Client: The target is oxidoreductase YdhF from Rhodobacterales.

Target sequence: MSVQYQPDRSLSVLRTGTIGGFEAGRLAYGCWRFAGSSVAEATAKVEAALQIGATMLDTAAIYGFGQQGFGGAEAVLGEVYAAHKGLRERTILVTKAGIHPPVPYDSRASNLIESCEGSLARLRSDTIDVFLIHRPDLLASFDEVAAALAQLRRDGKIREAGVSNFSHTQLRALQAKLDFPLVATQPEFSPLAIDPLEDGTLDVAQEFGLATMAWSPLGGGRLTAAHQPEAGTQEARVLSVLDAIATREGVDVDHVALAWVLAHPANVFALIGTQNVDRIRASARAFDVKLSRQDWYDVLVAARGVSMP

Starting minibinder: SAQEKYQRAFEILQNSDEDDEYESIQKARKELEEALEELSKIEDSGKSTDEDRKLKQMAEFMLWYLKNNGGN

This is the structural model for those sequences.
Amino acid sequence: MSVQYQPDRSLSVLRTGTIGGFEAGRLAYGCWRFAGSSVAEATAKVEAALQIGATMLDTAAIYGFGQQGFGGAEAVLGEVYAAHKGLRERTILVTKAGIHPPVPYDSRASNLIESCEGSLARLRSDTIDVFLIHRPDLLASFDEVAAALAQLRRDGKIREAGVSNFSHTQLRALQAKLDFPLVATQPEFSPLAIDPLEDGTLDVAQEFGLATMAWSPLGGGRLTAAHQPEAGTQEARVLSVLDAIATREGVDVDHVALAWVLAHPANVFALIGTQNVDRIRASARAFDVKLSRQDWYDVLVAARGVSMP
Amino acid sequence: SAQEKYQRAFEILQNSDEDDEYESIQKARKELEEALEELSKIEDSGKSTDEDRKLKQMAEFMLWYLKNNGGN
């Protein structure tokens, strides 16, 4: 029996997906740069994100470190919630713990519980919708981490749990100790950061039905029209391919980069972080991009710098 | 001074946005590396103060953070 190939088929990029028990837009908004924003500025950014369906807000306890201090970005978002009744319920709140200067990582149960309680206070919220272990603590007991997450969940302080920057084996080791499913994994994933495709991260995300929360999907700004890379670099090869697609689709290269990560079947949510409200709104144009399978592989080959094996 | 370089690294990061994040991180890392180089010379001379040691620790952790967390 022959399998009929269907050339020229556009990859499906759904506007929404599921993370645990939540329906959320596949663009999520990262609050990394909220430290130092006024309440009015941060509110405008949150409202712009909600206007495009980016209902998942991603922050972390360490964001703000060295400026307003540990917890600074969370504190700003908490002020936004306090100033605007009803806004909290329009968002899916994600935060992270486990980076603990100067150690650097500390996932002991006492620290995770204390950190989560600190985040709740700064965010002025009764519960975290998704609580992530920010980085693996290589000295951590998975029994102890699992017990802490279970306690936080029983106490109503978190609804769901996930991991960030975990290997697939670390994720499995933690999941084996939990009596409830992890719902998210958050790797660096972009046309310039392709390791999740082959290191098991996206494979395990599909196996367990995880949300894949791609951080820095624009490569820290290198995948934008304003960036001018040096010739002969990965950036130059990738931007050349993205620009050709962007011209064809009538969008900008950053919309193509977002569409590229969103097209993967591992239930990808792309974290955007621009502090410009017009650019937040424009990010929705990623959903207008129509990629073929060939387009997707052309980007990957450009990122690799060599053909597929 | 090392203190001034540390402060400049911080201001670079504060004033960045998504479209210059990578470049801003590289600039901030350079300032921190230069601050650490200056503090290392003071330490090698045997003249480190408590303030110098504290600044060195903060700069080392911030540099580590930028190298490993890169915007997340």

Consultant: Every structure and outcome here is computed, with no experimental confirmation.

Client: The first design is Y22L+M62K. Binder Y22 rests against target G220 and R222, sharing a backbone hydrogen bond with G220, while M62 touches target G66. Is the pair likely to hurt the interaction?

Consultant: Yes, predicted binding falls sharply. L22 and K62 still meet target R222 and G66, but binder positions 21 and 22 both lose their backbone bonds to G220. Leucine may seat this stretch poorly, though the lysine could share the blame.

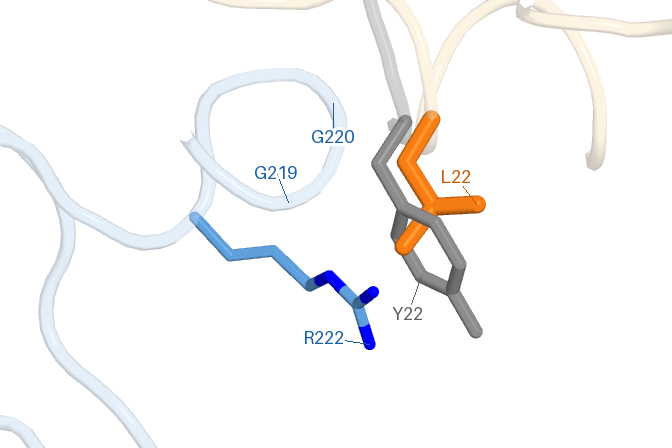
Y22L beside target G220 and R222, with the old side chain gray, the new one orange and target residues blue. These views use one predicted model apiece and draw its polar contacts as dashes; a bond that most other predictions lack is treated as absent in the text.

Client: Binder D19 forms a salt bridge with target R279, and W64 lies against target P104 and Y105. Should D19Y+W64R count as a gain of binding?

Consultant: Yes, it gains predicted binding and becomes the incumbent. Y19 nestles among target L218, T224, T274 and R279 and hydrogen-bonds to D254, while binder D17 takes over the salt bridge. R64 only grazes target P102. Filling that site, or removing an acid near D254, may explain the gain, but neither swap is isolated.

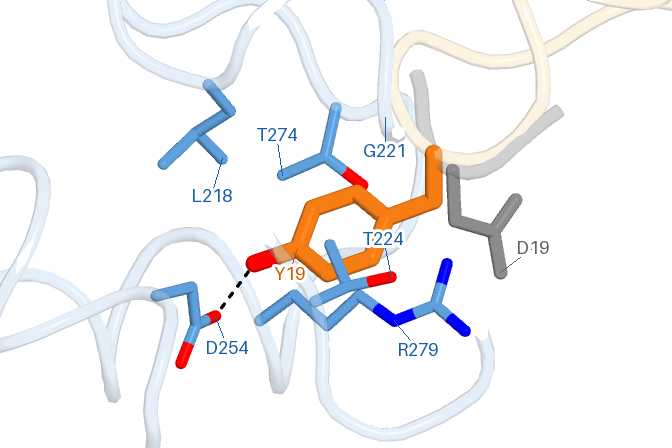
D19Y among target L218, T224, D254, T274 and R279.

Client: Binder D17 now holds target T274, Q275 and R279, whereas D20 just brushes target G220. Before I order D17S+D20E, does it hurt binding?

Consultant: Yes, modelled binding suffers badly. S17 gives up those contacts, E20 adds nothing, and binder E18 trades its bonds to target G221 and G273 for others. The aspartate probably holds this loop in position.

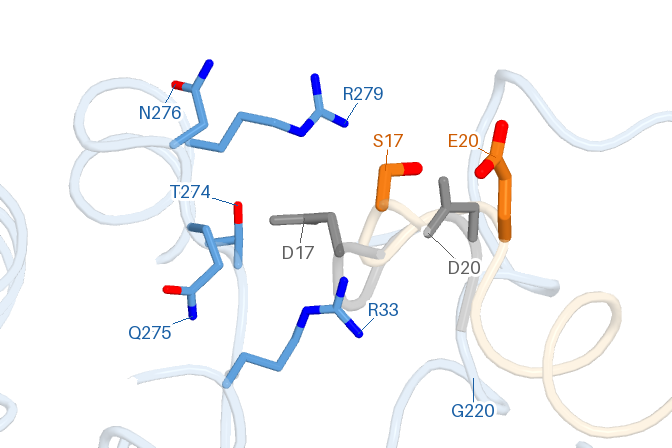
D17S+D20E near target R33, G220, T274, Q275 and R279.

Client: Binder E18 bonds to the backbone of target G221, G273 and T274, and F61 sits against target I62, F65, P101 and P102. Would E18D+F61Y weaken the interaction?

Consultant: No, it is predicted to stay about the same. D18 keeps those bonds and adds a salt bridge to target R33. Y61 bonds to the backbone of target V103 and P104 but leaves I62. New polar contacts may only repay the cost of shedding water.

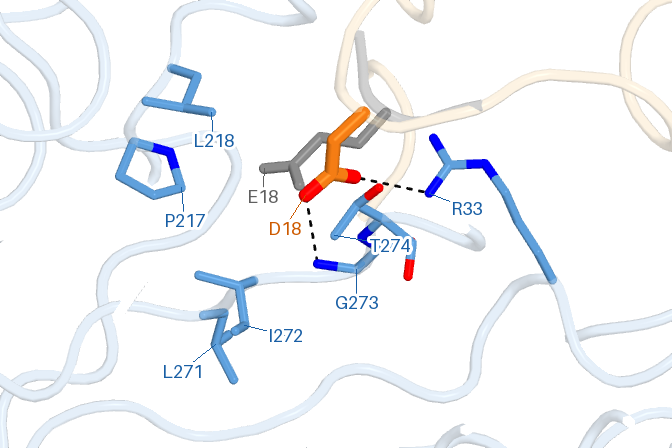
E18D near target R33, G273 and T274.

Client: At those same positions, is E18S+F61W a gain-of-binding variant?

Consultant: No, the predicted effect is neutral. S18 retains bonds to target G221 and T274, while W61 keeps the hydrophobic contacts and reaches target I99. Position 18 seems to accept small polar residues, and position 61 different aromatic rings.

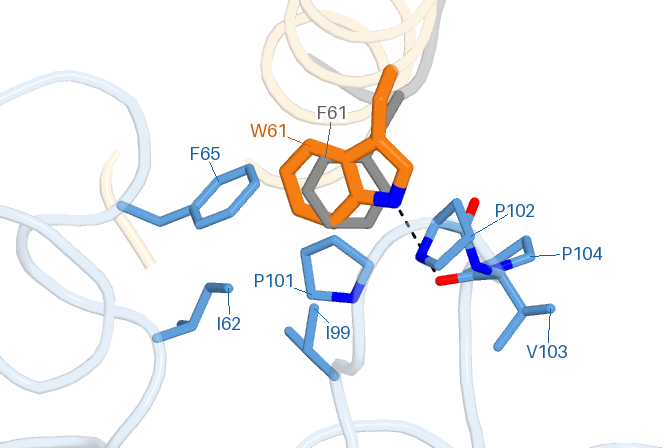
F61W among target I62, F65, I99, P101 and P102.

Client: Binder Y19 hydrogen-bonds to target D254, and R64 hardly reaches target P102. Before Y19F+R64E goes on the order sheet, does binding suffer?

Consultant: No, it is essentially neutral in the prediction. F19 fills the same site without the D254 bond, suggesting the hydroxyl is dispensable. E64 makes no lasting contact.

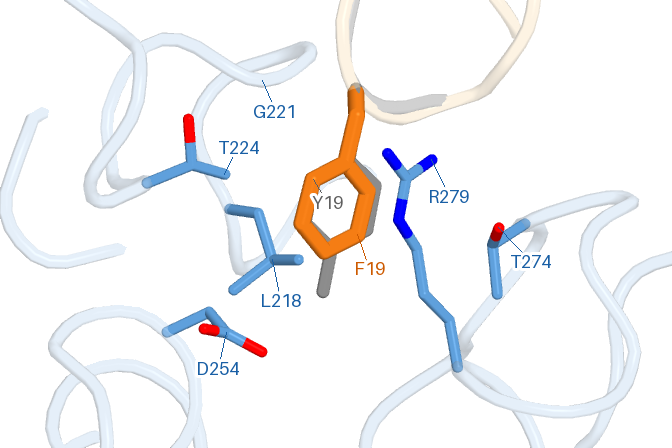
Y19F among target L218, T224, D254 and R279.

Client: Binder E11 skims target Q67, as R64 does target P102. Is E11I+R64M likely to do harm?

Consultant: No, expected binding holds about level. I11 has no steady partner, M64 leans on target P104, and binder N72 loses some hydrogen bonds. Both swapped positions look peripheral.

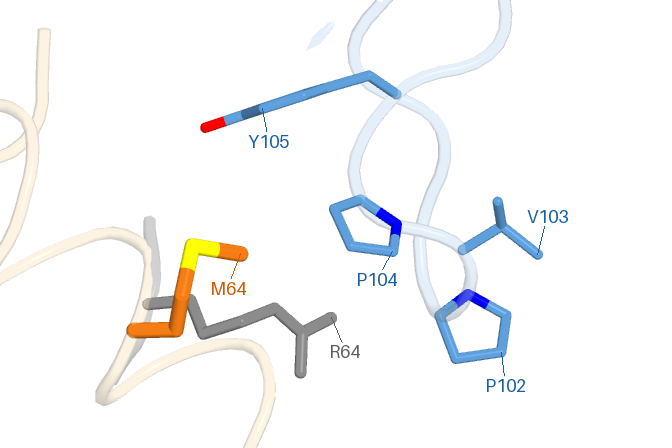
R64M beside target P102, P104 and Y105.

Client: Binder Q14 bonds to the backbone of target A35, and D17 grips target T274, Q275 and R279. Does Q14E+D17S gain binding?

Consultant: No, it loses a great deal of predicted binding. E14 merely brushes target Q67, S17 bonds through its backbone to target R33 instead, and binder E18 comes off target G273. D17S now appears in two large losses, making it the likelier cause, although it never appears alone.

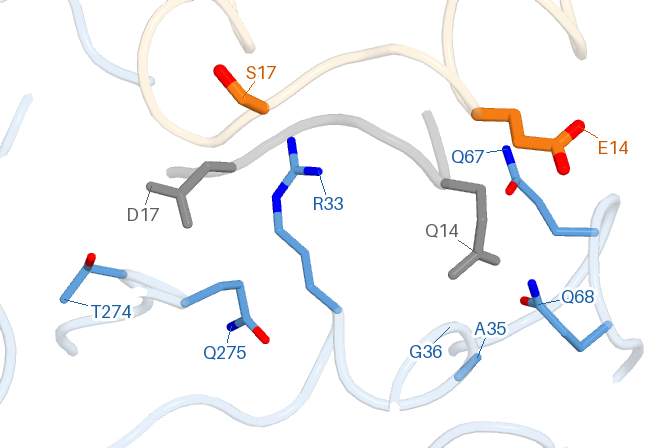
Q14E+D17S near target R33, A35, Q67, T274 and Q275.

Client: Binder F10 rests on target G66, and M58 on target F65. If I order F10Y+M58Q, do I sacrifice binding?

Consultant: No, computed binding hardly moves. Y10 adds hydrogen bonds to the backbone of target Q67 and Q68, while Q58 lets go of F65. These effects may cancel, or both may be small.

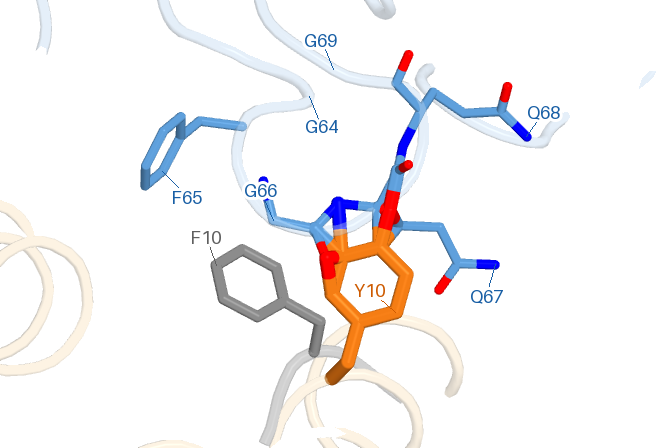
F10Y beside target G66, Q67 and Q68.

Client: Binder E18 lies along target I272, G273 and T274, bonding to backbone there, while R64 grazes target P102. Would E18I+R64D hurt the interaction?

Consultant: Yes, the predicted damage is large. I18 keeps its backbone bond to target G221 but loses the bonds to G273 and T274, and D64 has no steady contact. Glutamate, aspartate and serine at 18 all bond to T274, so a polar side chain probably matters. Position 64 has been tolerant, though R64D could contribute.

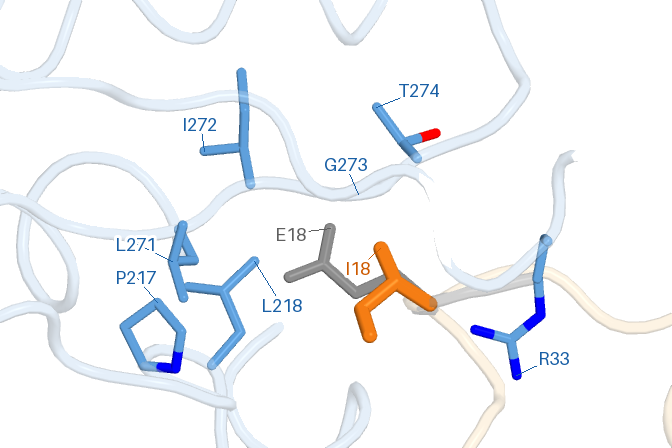
E18I beside target I272, G273 and T274.

Client: Binder Q7 scarcely meets target Q67, and Y19 fills the site around target L218 and T224. Should Q7L+Y19V be considered a gain?

Consultant: No, predicted binding is about unchanged. L7 has no stable contact, V19 only skims the site, and binder D17 loses its salt bridge to target R279. The contacts don't explain why this costs so little.

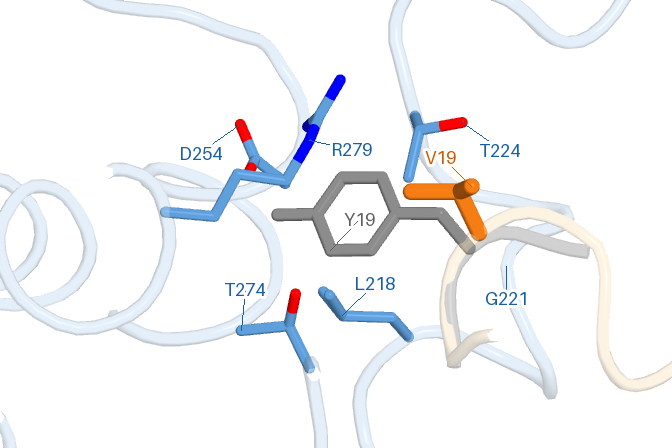
Y19V near target L218, G221, T224 and R279.

Client: Binder E21 forms a salt bridge with target R33 and a backbone bond with G220, while M58 touches target F65. Before I order E21S+M58D, does it hurt binding?

Consultant: No, it is actually predicted to help, and this design becomes the incumbent. S21 hydrogen-bonds to R33 and keeps the G220 bond, while D58 has little contact with F65. A smaller residue at 21 may fit better against the target loop, but the contacts offer no clear explanation, and either swap could be responsible.

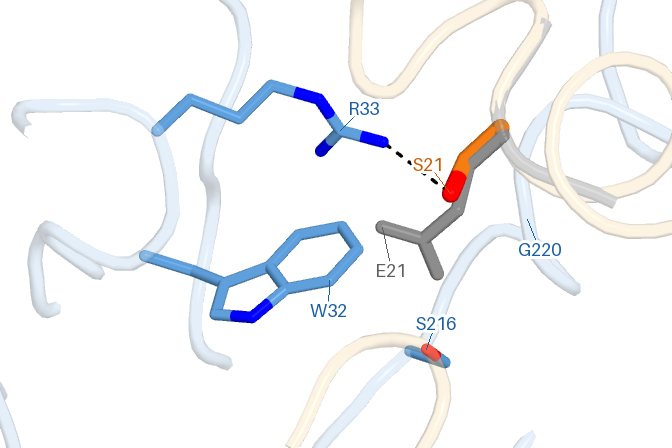
E21S near target W32, R33 and G220.

Client: Binder S1 has no steady partner, and Y22 lies against target G220 and R222. Is S1G+Y22H likely to weaken things?

Consultant: No, the modelled interaction stays much the same. G1 remains unengaged, and H22 preserves both contacts and the G220 backbone bond. Given the earlier leucine design, a flat ring may be what suits position 22.

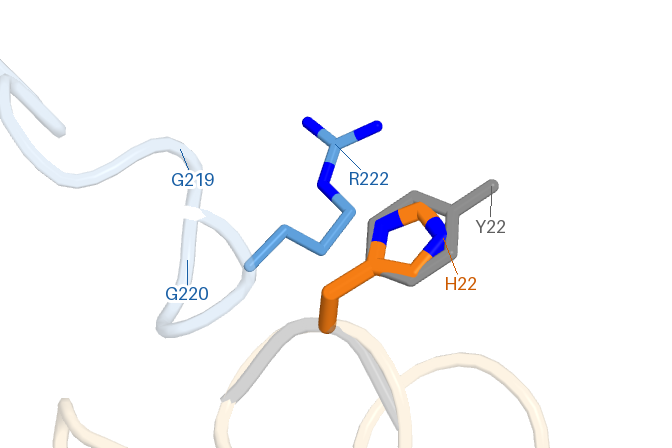
Y22H beside target G219, G220 and R222.

Client: Y19A+Y22H also removes the binder ring that touches target L218, T224 and D254. Is that a gain of binding?

Consultant: No, it loses predicted binding. A19 only brushes target G220 and G221, while H22 holds its contacts. Since Y22H was just tolerated, the emptied site at 19 is the probable cause.

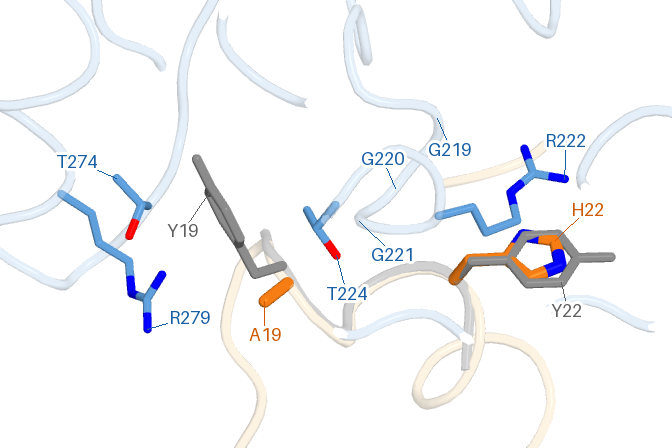
Y19A+Y22H near target G220, G221, R222 and T224.

Client: Y19A+S48A removes that same ring and changes a binder loop serine with no regular target contact. Before it goes on order, does binding suffer?

Consultant: Yes, it is expected to suffer. A19 again leaves the site vacant, binder E18 again slips off target I272, and A48 stays unengaged. Alanine seems too small, whereas valine, tolerated in the earlier incumbent, may supply just enough bulk.

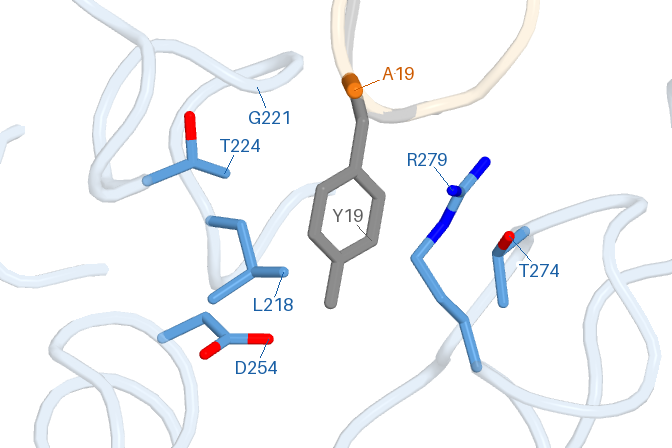
Y19A near target L218, T224, D254 and R279.

Client: Binder L13 lightly touches target R33, and binder R53 has no lasting contact. Would L13I+R53L harm the interaction?

Consultant: No, the prediction is about level. I13 settles against target W32 and L53 stays out of the interface, so the added contact seems to count for little.

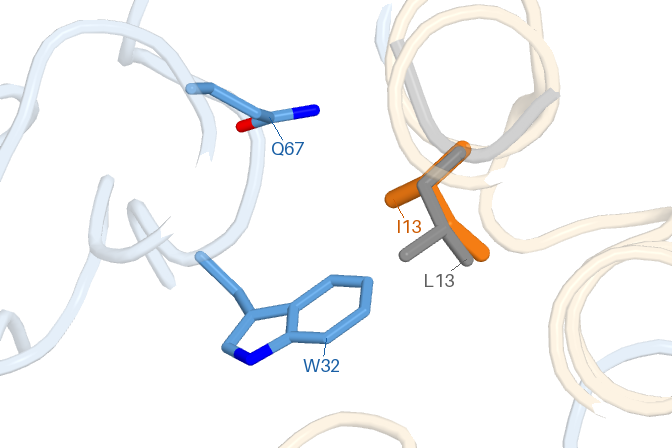
L13I near target W32 and Q67.

Client: Binder S16 hydrogen-bonds to target R33, and D58 grazes target F65. Does S16Y+D58Q qualify as a gain?

Consultant: No, predicted binding drops. Y16 lies against target W32 and R33, with a backbone bond to the latter, but binder S21 loses its R33 bond and E18 fits less closely. Q58 has no steady contact. The bulky ring may disturb the loop, or losing D58 may undo part of the earlier gain.

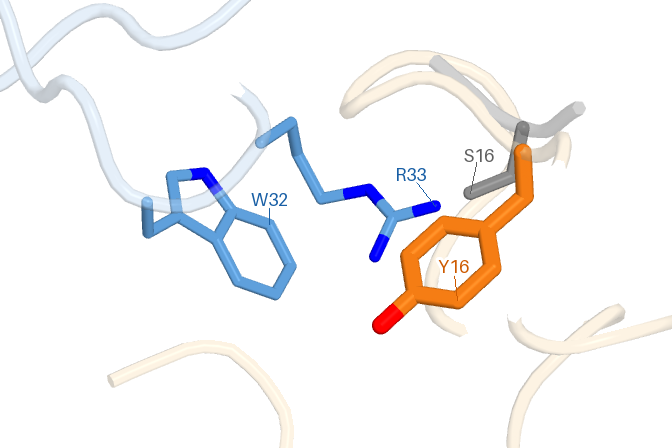
S16Y beside target W32 and R33.

Client: Which design is best overall?

Consultant: The incumbent, carrying D19Y+E21S+M58D+W64R. It is predicted to bind better than the start, with a confidently modelled interface.

Final sequence: SAQEKYQRAFEILQNSDEYDSYESIQKARKELEEALEELSKIEDSGKSTDEDRKLKQDAEFMLRYLKNNGGN

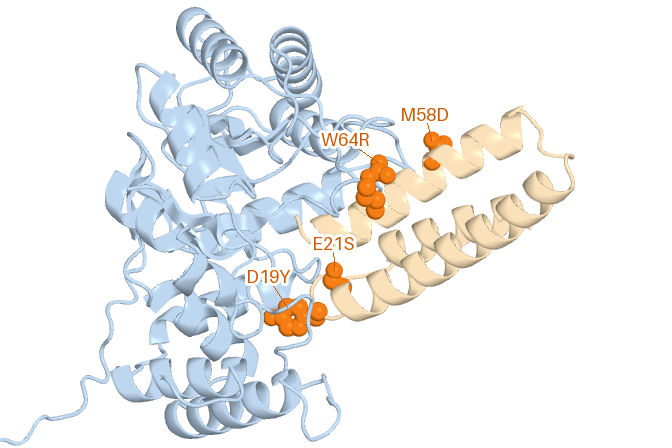
The whole final complex, with the target pale blue, the binder pale orange and side chains that differ from the start as orange spheres.

Client: What does this target want from a binder?

Consultant: The predictions favor a binder whose residues 17 to 22 fit closely against the target loops around G220 and T274. They favor aspartate at 17 to engage target R279, and a polar residue at 18 to bond with the target's backbone. Position 19 suits an aromatic ring, although valine is tolerated. Serine at 21 and tyrosine or histidine at 22 preserve the backbone bonds to target G220.

Elsewhere, an aromatic residue at binder position 61 covers the hydrophobic patch around target F65 and P102, while positions 7, 11 and 64 appear forgiving. Aspartate at 58 is worth keeping alongside serine at 21, since their benefit is seen only together.

The predictions argue against serine at 17, isoleucine at 18 and alanine at 19, and more tentatively against leucine at 22 and tyrosine at 16. All of these are inferences from paired swaps. Preserving the loop's fit appears to matter more than adding contacts at the edges.